Side-chain replacements in a minibinder against YceD

The target was YceD, the large ribosomal RNA subunit accumulation protein of Gammaproteobacteria, and the sequence used may represent one domain of it. Its site combined helices, strands and loops, with hydrophobic patches among acidic side chains and exposed backbone groups.

Target sequence: MYNRALMSLALPSRLDPWRAVDNRSVFVGRLPLSDLSRLRGSLLDAAGDVRFRLAFSRDEARRAVLCCEVAATLRLCCQRCLGALDHEVNSSTLLALVSGIDEERRLPECYDPLPVGDEPIRPGDLIEDELLLGLPQIPMHERVVCARQIPDVNLARARSGGANPFAVLAELERGR

Starting binder, 71 residues: DLYKEIFIRYIKNLENQGKQLMELRRKKKFKKVIKKILKNFEEIEKIEEFKEIYKEMKDIKSFVKKLKKLL

Folding the sequences together gives this model.
């Protein structure tokens, strides 16, 4: 018996990252966004999937590395108008498996450290982390889209003719 | 009023994102996002029209201090 949630079993729930590196393991697939409990509170709804590719290997200096590629369209709530917006995440992160702070400090700049201990890792958590890091600080439509959904905001701005505190907040939040 | 509601939502969204990131202290990209969140709080605090509302959100200053310690 197969169901859609169990197709993510090609991605194990727990894995030994050192064995995955030795085997040069590559995991490719999809996870339902509804399975990502930490991310769910940030989403307007959890329809859809995240696509991923996790590739374990060693670099030329024999360093254990993981290339983590993640792609999803996240349905978020615009903080100006409360309407739905779609935010795309496309992430490619090169992680280096490290076992201590000294090893982290010696990493080349292209690597993001991934501390590992004796316990297996949860690859679904790594995928969810990339999505969490990809969230905008304040989800918000382009101003034109929101103007069609909040006519009173536009009229108030036009009538006042002066500095609009909402415009100041919007400027701060558009910083990517 | 509508502007006050939007302002409170901005602050709460920044707080929620910061809380989620506190669980992720493992990544270099984490610090960049924390710095952006902190800069947004600084700029929001400067907005005179909402200064009293911001002060009534008494947990925010404590939370901002916690975020600074993660850098």
């Amino acid at each position: 018996m197969y169901n859609r949630a169990l197709m993510s079993l090609a991605l194990p729930s727990r894995l030994d990252p050192w064995r995955a590196v030795d085997n040069r393991s590559v995991f490719v697939g999809r996870l339902p966004l509804s399975d990502l409990s930490r991310l769910r509170g940030s989403l307007l709804d959890a329809a859809g999937d995240v696509r991923f590719r996790l590739a374990f290997s060693r670099d030329e200096a024999r360093r254990a590395v993981l290339c983590c590629e993640v792609a999803a369209t996240l349905r978020l709530c615009c903080q100006r108008c409360l309407g739905a917006l779609d935010h795309e995440v496309n992430s490619s992160t090169l992680l280096a498996l490290v076992s201590g702070i000294d090893e982290e400090r010696r990493l080349p700049e292209c690597y993001d450290p991934l501390p590992v201990g004796d316990e297996p890792i949860r690859p679904g958590d790594l995928i969810e982390d990339e999505l969490l890091l990809g969230l905008p600080q304040i989800p918000m439509h382009e101003r034109v889209v929101c103007a069609r959904q909040i006519p009173d905001v536009n009229l108030a701005r036009a009538r006042s003719g002066g500095a609009n505190p909402f415009a100041v907040l919007a400027e701060l939040e558009r910083g990517r | 009023d509508l502007y006050k509601e939007i302002f409170i939502r901005y602050i709460k969204n920044l707080e929620n994102q910061g809380k989620q990131l506190m669980e992720l202290r493992r990544k270099k990209k984490f610090k960049k996002v924390i710095k952006k969140i902190l800069k947004n709080f600084e700029e929001i605090e400067k907005i005179e029209e909402f200064k009293e509302i911001y002060k009534e959100m008494k947990d925010i200053k404590s939370f901002v201090k916690k975020l600074k310690k993660l850098l």

The binder's first helix ran past target Gln79, Leu133, Gln137 and Ile138, while its second helix and the following loop reached from target Glu109 to Pro165 and Leu169. All structures and binding outcomes here were computed, and none was measured. Each round made one replacement in the template, meaning the best design so far, which at first was the starting binder.

Round 1 changed binder leucine 14 to phenylalanine, at a first-helix position that rested against target Gln137 and Ile138. The replacement was predicted to be tolerated, with no real gain, and was not kept. The ring touched only Ile138, and nearby hydrogen bonds rearranged, suggesting room for a larger side chain but little reward for it.

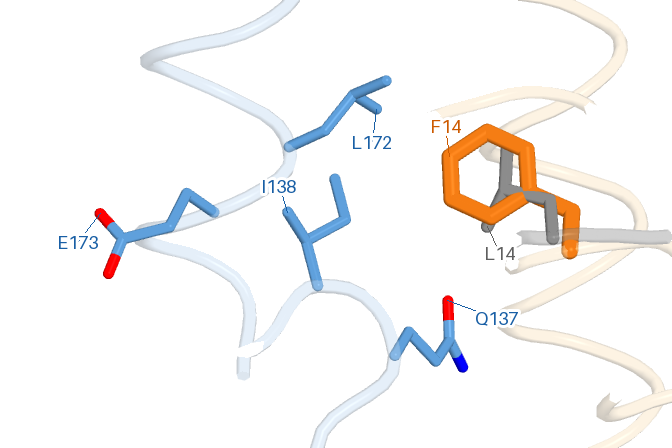
Binder leucine 14 to phenylalanine, with the old side chain gray, the new one orange, and target residues including Gln137 and Ile138 blue. Only one of the repeated predictions is pictured each time, with dashes for its possible hydrogen bonds; a bond that most other predictions lack is treated as absent in the text.

In round 2, the replacement was isoleucine 44 to threonine in the binder's second helix, where the isoleucine lay against target Leu169. Binding was predicted to weaken greatly, and the template stayed. The variant could not be placed reliably on the target. Threonine is smaller and more polar, so it may have given up needed hydrophobic packing.

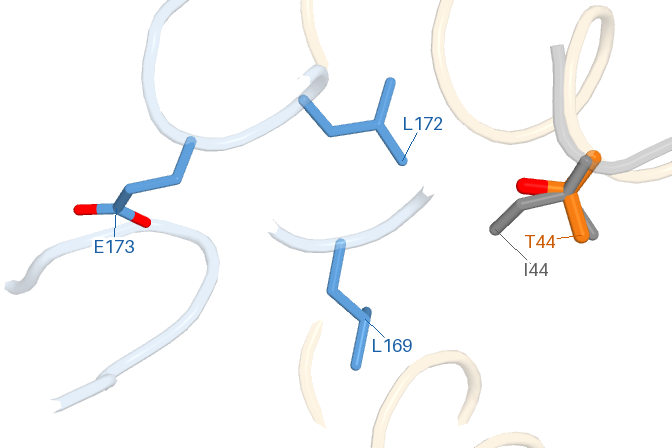
Binder isoleucine 44 to threonine, near target Leu169, Leu172 and Glu173.

Round 3 took binder lysine 29 to tyrosine. This lysine, early in the second helix, formed a hydrogen bond with target Thr93. The change was predicted to be severely damaging and was dropped. No dependable bound structure emerged, but a rigid ring may have fitted poorly where a flexible, charged chain had reached a polar partner.

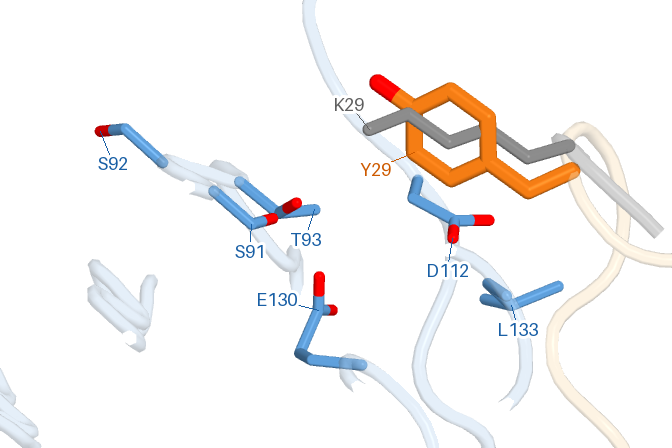
Binder lysine 29 to tyrosine, beside target Ser91, Thr93 and Glu130.

Round 4 changed arginine 9 to tyrosine in the binder's first helix. The arginine hydrogen-bonded to the backbone of target Gln79 and leaned on Leu82. Weaker binding was predicted, so arginine remained. Tyrosine touched target Cys77, Gln79 and Leu82 without making the hydrogen bond, and binder Tyr10 and Leu14 lost some packing. Contact from the ring apparently could not substitute for the backbone bond.

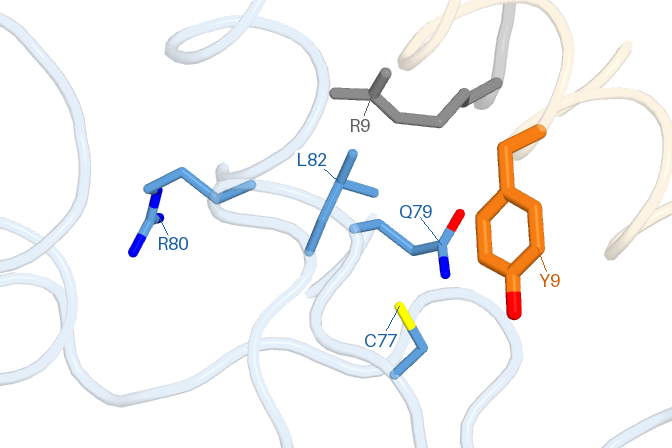
Binder arginine 9 to tyrosine, with target Cys77, Gln79, Arg80 and Leu82.

Binder phenylalanine 30 to tyrosine followed in round 5, at a second-helix position that only grazed target Leu133. It was predicted to be damaging and was set aside. Tyrosine made the same marginal contact, while binder Glu49 lost touch with target Pro165. These contacts did not clearly explain the result.

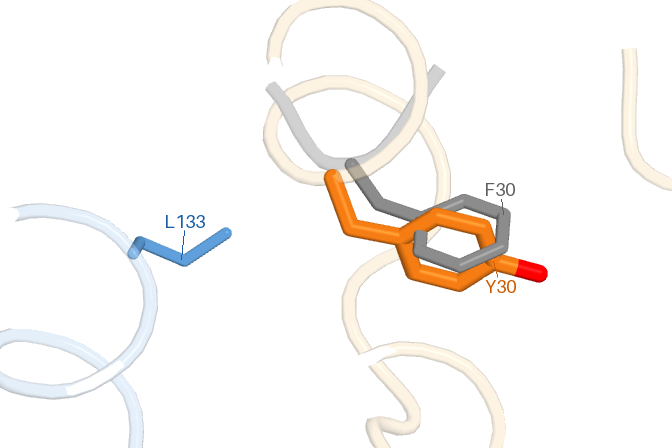
Binder phenylalanine 30 to tyrosine, near target Leu133.

Round 6 changed phenylalanine 7 to tyrosine in the binder's first helix, where the ring had brushed target Leu169. Predicted binding was essentially unchanged, and the template stood. The tyrosine hydrogen-bonded to the backbone of target Pro165 and settled against Leu169, while binder Glu49 lost its Pro165 contact. The gains and the loss may have cancelled.

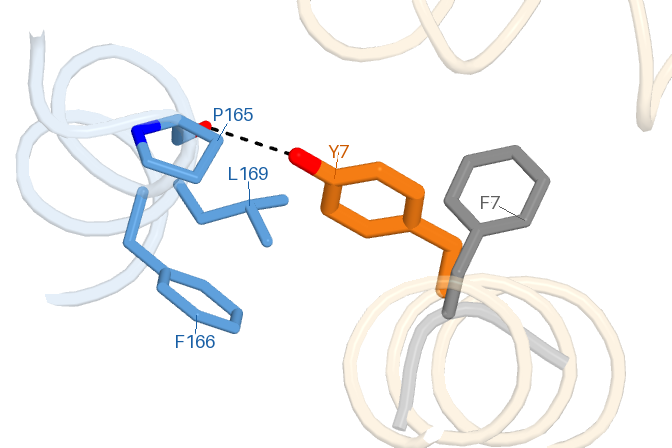
Binder phenylalanine 7 to tyrosine, with target Pro165, Phe166 and Leu169.

Round 7 took binder glutamine 17 to valine. From the first helix, the glutamine hydrogen-bonded to the backbone of target Leu135 and lay along Gln137. The replacement was predicted to weaken binding and was not adopted. Its bound arrangement was uncertain. Valine is short and branches next to the backbone, so it may have lacked reach or unsettled the helix.

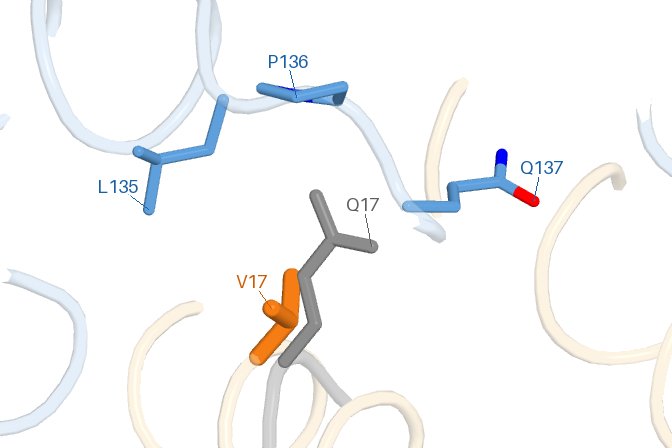
Binder glutamine 17 to valine, beside target Leu135, Pro136 and Gln137.

In round 8, isoleucine 47 to aspartate altered a binder loop residue that sat against target Val168 and Leu169. This was predicted to be damaging, and isoleucine was retained. Aspartate found no stable partner, and binder Tyr3 and Ile6 lost contact with target Phe166, although binder Phe50 gained it. A short, charged group probably suited this hydrophobic patch poorly.

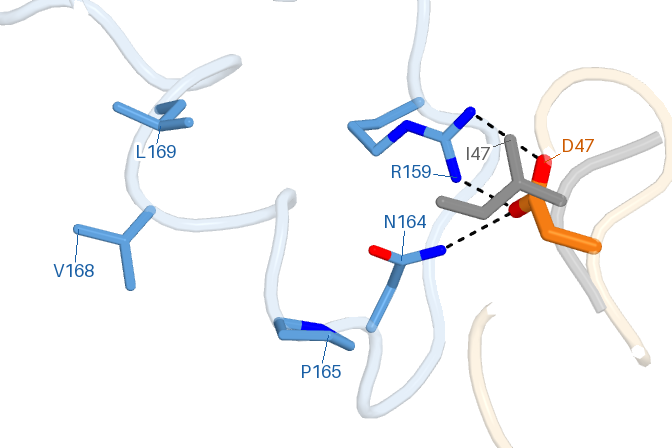
Binder isoleucine 47 to aspartate, near target Pro165, Val168 and Leu169.

Round 9 changed lysine 28 to histidine at the start of the binder's second helix. The lysine made a salt bridge with target Glu109 and hydrogen bonds to the backbones of Glu109 and Tyr111, while its own backbone bonded to target Asp112. Binding was predicted to weaken, leaving the template as it was. Histidine scarcely reached Glu109 or Asp112, probably because it is shorter and mostly uncharged.

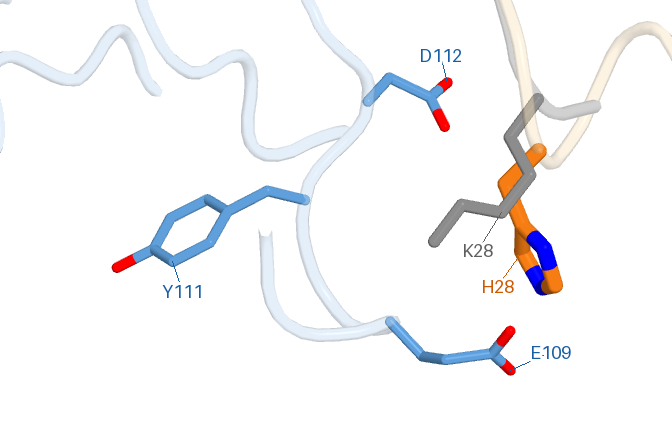
Binder lysine 28 to histidine, with target Glu109, Tyr111 and Asp112.

Round 10 took asparagine 40 to glutamate in the binder's second helix, where the asparagine had only faint contact with target Gln137 and Leu172. The replacement was predicted to be damaging and was discarded. No trustworthy placement was obtained, so repulsion from nearby target Glu173 remained only a possible explanation.

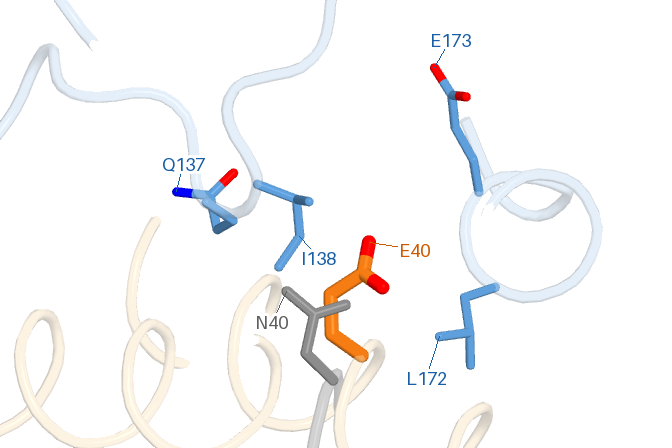
Binder asparagine 40 to glutamate, near target Gln137, Leu172 and Glu173.

Binder asparagine 13 to histidine came in round 11. This first-helix asparagine touched target Gln79 and hydrogen-bonded to the backbone of Gln137. The prediction was for weaker binding, and the change was not kept. Histidine preserved the bond but met target Pro139 instead of Gln79, and binder Tyr10 lost contact with target Met140. The ring may have been too bulky for a close fit.

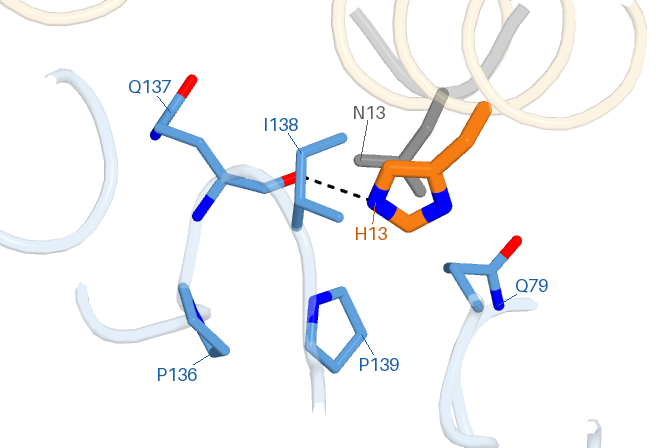
Binder asparagine 13 to histidine, with target Gln79, Gln137 and Pro139.

Round 12 changed binder lysine 28 to tyrosine, replacing the residue that bonded to target Glu109, Tyr111 and Asp112. Binding was predicted to weaken sharply, so lysine stayed. The variant had no reliable bound position. As with histidine, the likely cost was the loss of a long, positive side chain beside an acidic stretch.

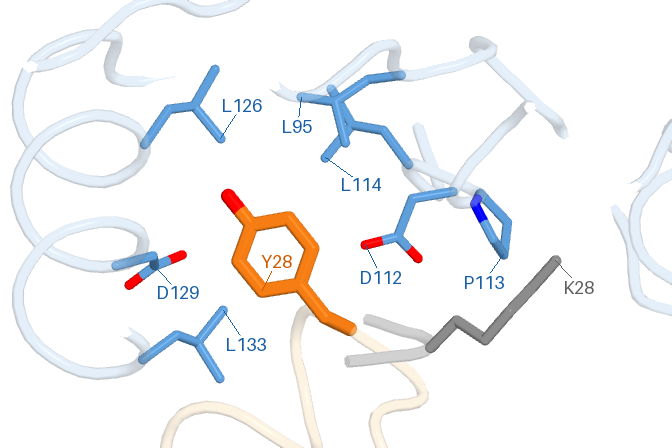
Binder lysine 28 to tyrosine, laid onto the earlier design's pose, near target Leu95, Asp112, Asp129 and Leu133.

Round 13 took binder asparagine 40 to tyrosine, at the position that lightly touched target Gln137 and Leu172. It was predicted to be tolerated without improving on the template, and was not carried forward. Tyrosine spread across target Gln137, Ile138, Leu169, Leu172 and Glu173, hydrogen-bonding to Glu173 and the Leu169 backbone, while binder Tyr10 lost target Met140. The contacts did not explain why so much added packing brought no benefit.

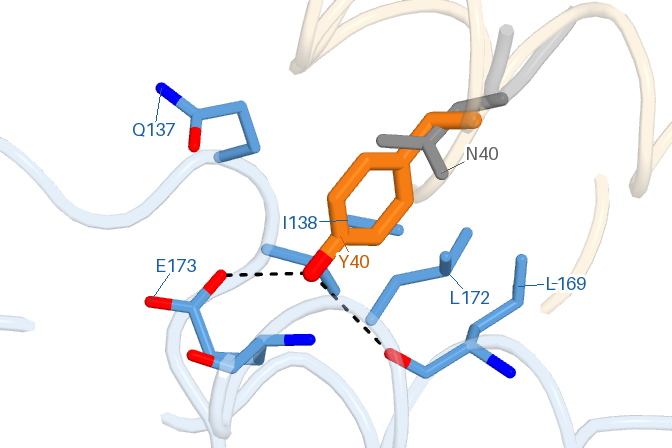
Binder asparagine 40 to tyrosine, with target Gln137, Ile138, Leu169, Leu172 and Glu173.

Round 14 changed binder asparagine 13 to serine, where the asparagine met target Gln79 and bonded to the Gln137 backbone. This was predicted to be highly advantageous, and the variant became the template. Serine kept the backbone bond and rested against target Ile138. Binder Tyr3 moved from target Phe166 to Leu172 and Arg176, while binder Phe7 picked up Phe166. Given the histidine result, a smaller hydrogen-bonding residue may have let the first helix seat better.

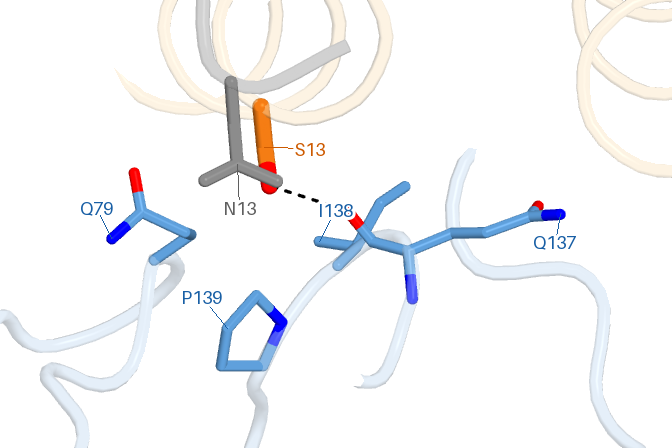
Binder asparagine 13 to serine, with target Gln79, Gln137 and Ile138.

Round 15 took tyrosine 3 to glutamate in the first helix of the Ser13 template. The tyrosine hydrogen-bonded to target Asp152 and lay against it, Leu172 and Arg176. The replacement was predicted to weaken binding and was dropped. Glutamate touched target Phe166 instead, while binder Ile6 lost target Leu169 and binder Phe7 lost Phe166. The ring had probably helped to organize packing at this end of the helix.

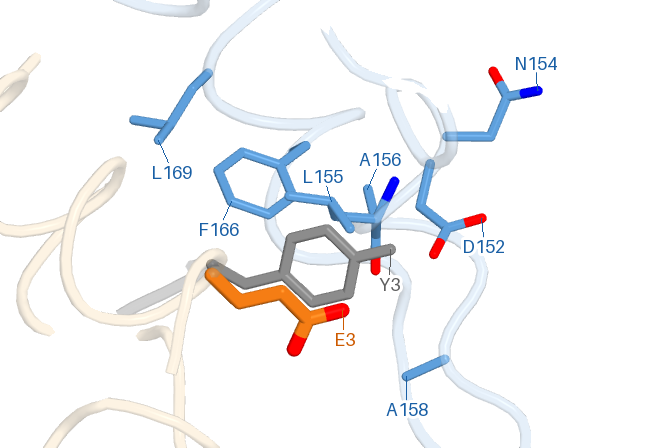
Binder tyrosine 3 to glutamate, near target Asp152, Phe166 and Leu169.

In round 16, the replacement was binder arginine 9 to glutamine. The arginine now hydrogen-bonded to the backbones of target Gln79 and Arg80 and still touched Leu82. The change was predicted to be very damaging, and the template held. No clear binding arrangement was found. Like tyrosine, glutamine probably could not reproduce the way arginine's long, charged side chain engaged that backbone.

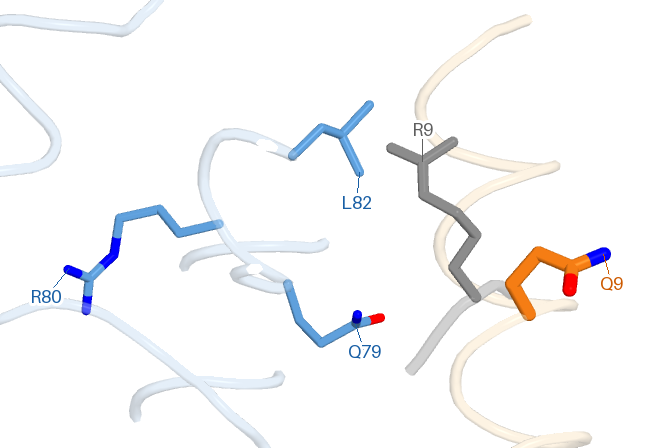
Binder arginine 9 to glutamine, with target Gln79, Arg80 and Leu82.

Round 17 changed binder glutamine 17 to leucine, where the glutamine still bonded to the backbone of target Leu135 and touched Gln137. Binding was predicted to strengthen, and this variant became the template. Leucine traded the hydrogen bond for packing against both residues, and binder Leu21 and Lys27 gained contact with target Leu132 and Leu133, respectively. Binder Lys28 lost its salt bridge to target Glu109, and binder Lys29 left target Thr93. Leucine is longer than valine and better suited to a helix, which may explain their different outcomes.

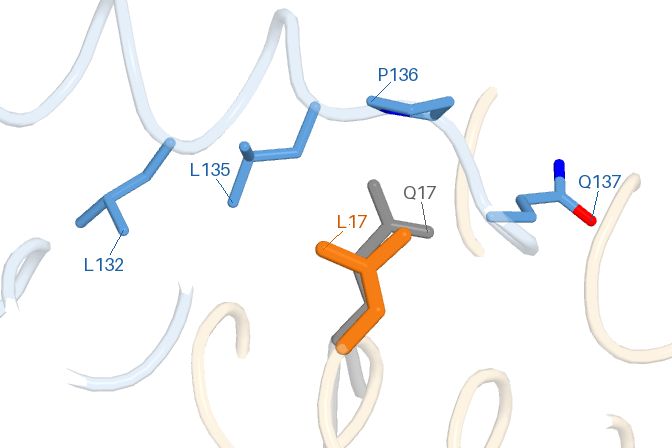
Binder glutamine 17 to leucine, beside target Leu132, Leu135 and Gln137.

The best design overall carried asparagine 13 to serine and glutamine 17 to leucine. It was predicted to bind far better than the starting binder, and its interface was modelled with confidence.

Final binder: DLYKEIFIRYIKSLENLGKQLMELRRKKKFKKVIKKILKNFEEIEKIEEFKEIYKEMKDIKSFVKKLKKLL

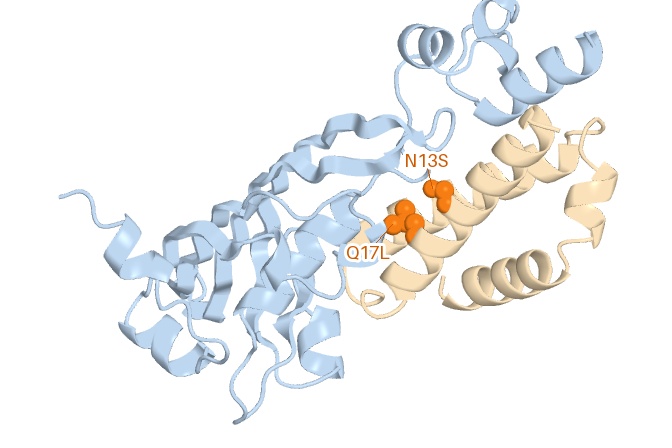
The final complex, with the target pale blue, the binder pale orange, and the changed binder side chains Ser13 and Leu17 as orange spheres.

Against this target, the predictions favored a helix laid along target Leu135 to Met140. Binder position 13 did best with a small side chain that could hydrogen-bond to the backbone of target Gln137, and position 17 with a hydrophobic one of leucine's reach. Position 9 favored arginine against the backbone of target Gln79 and Arg80, and position 3 favored tyrosine over glutamate. Binder Tyr10 packed broadly, and Gln20, Leu21 and Leu24 covered the patch around target Leu132 and Leu133, although these positions were never varied.

Beyond that helix, the predictions favored lysines at binder positions 28 and 29, facing polar and acidic surface, even though their exact partners shifted. They also favored hydrophobic side chains at binder positions 44 and 47, which met target Phe166 in the final model.

The replacements to avoid, on these predictions, were rings at binder positions 9, 13, 28 and 29, acidic residues at 3, 40 and 47, glutamine at 9, valine at 17, tyrosine at 30 and threonine at 44. Larger aromatic residues at 7, 14 and 40 were merely tolerated, so extra contact alone was a poor guide to stronger predicted binding.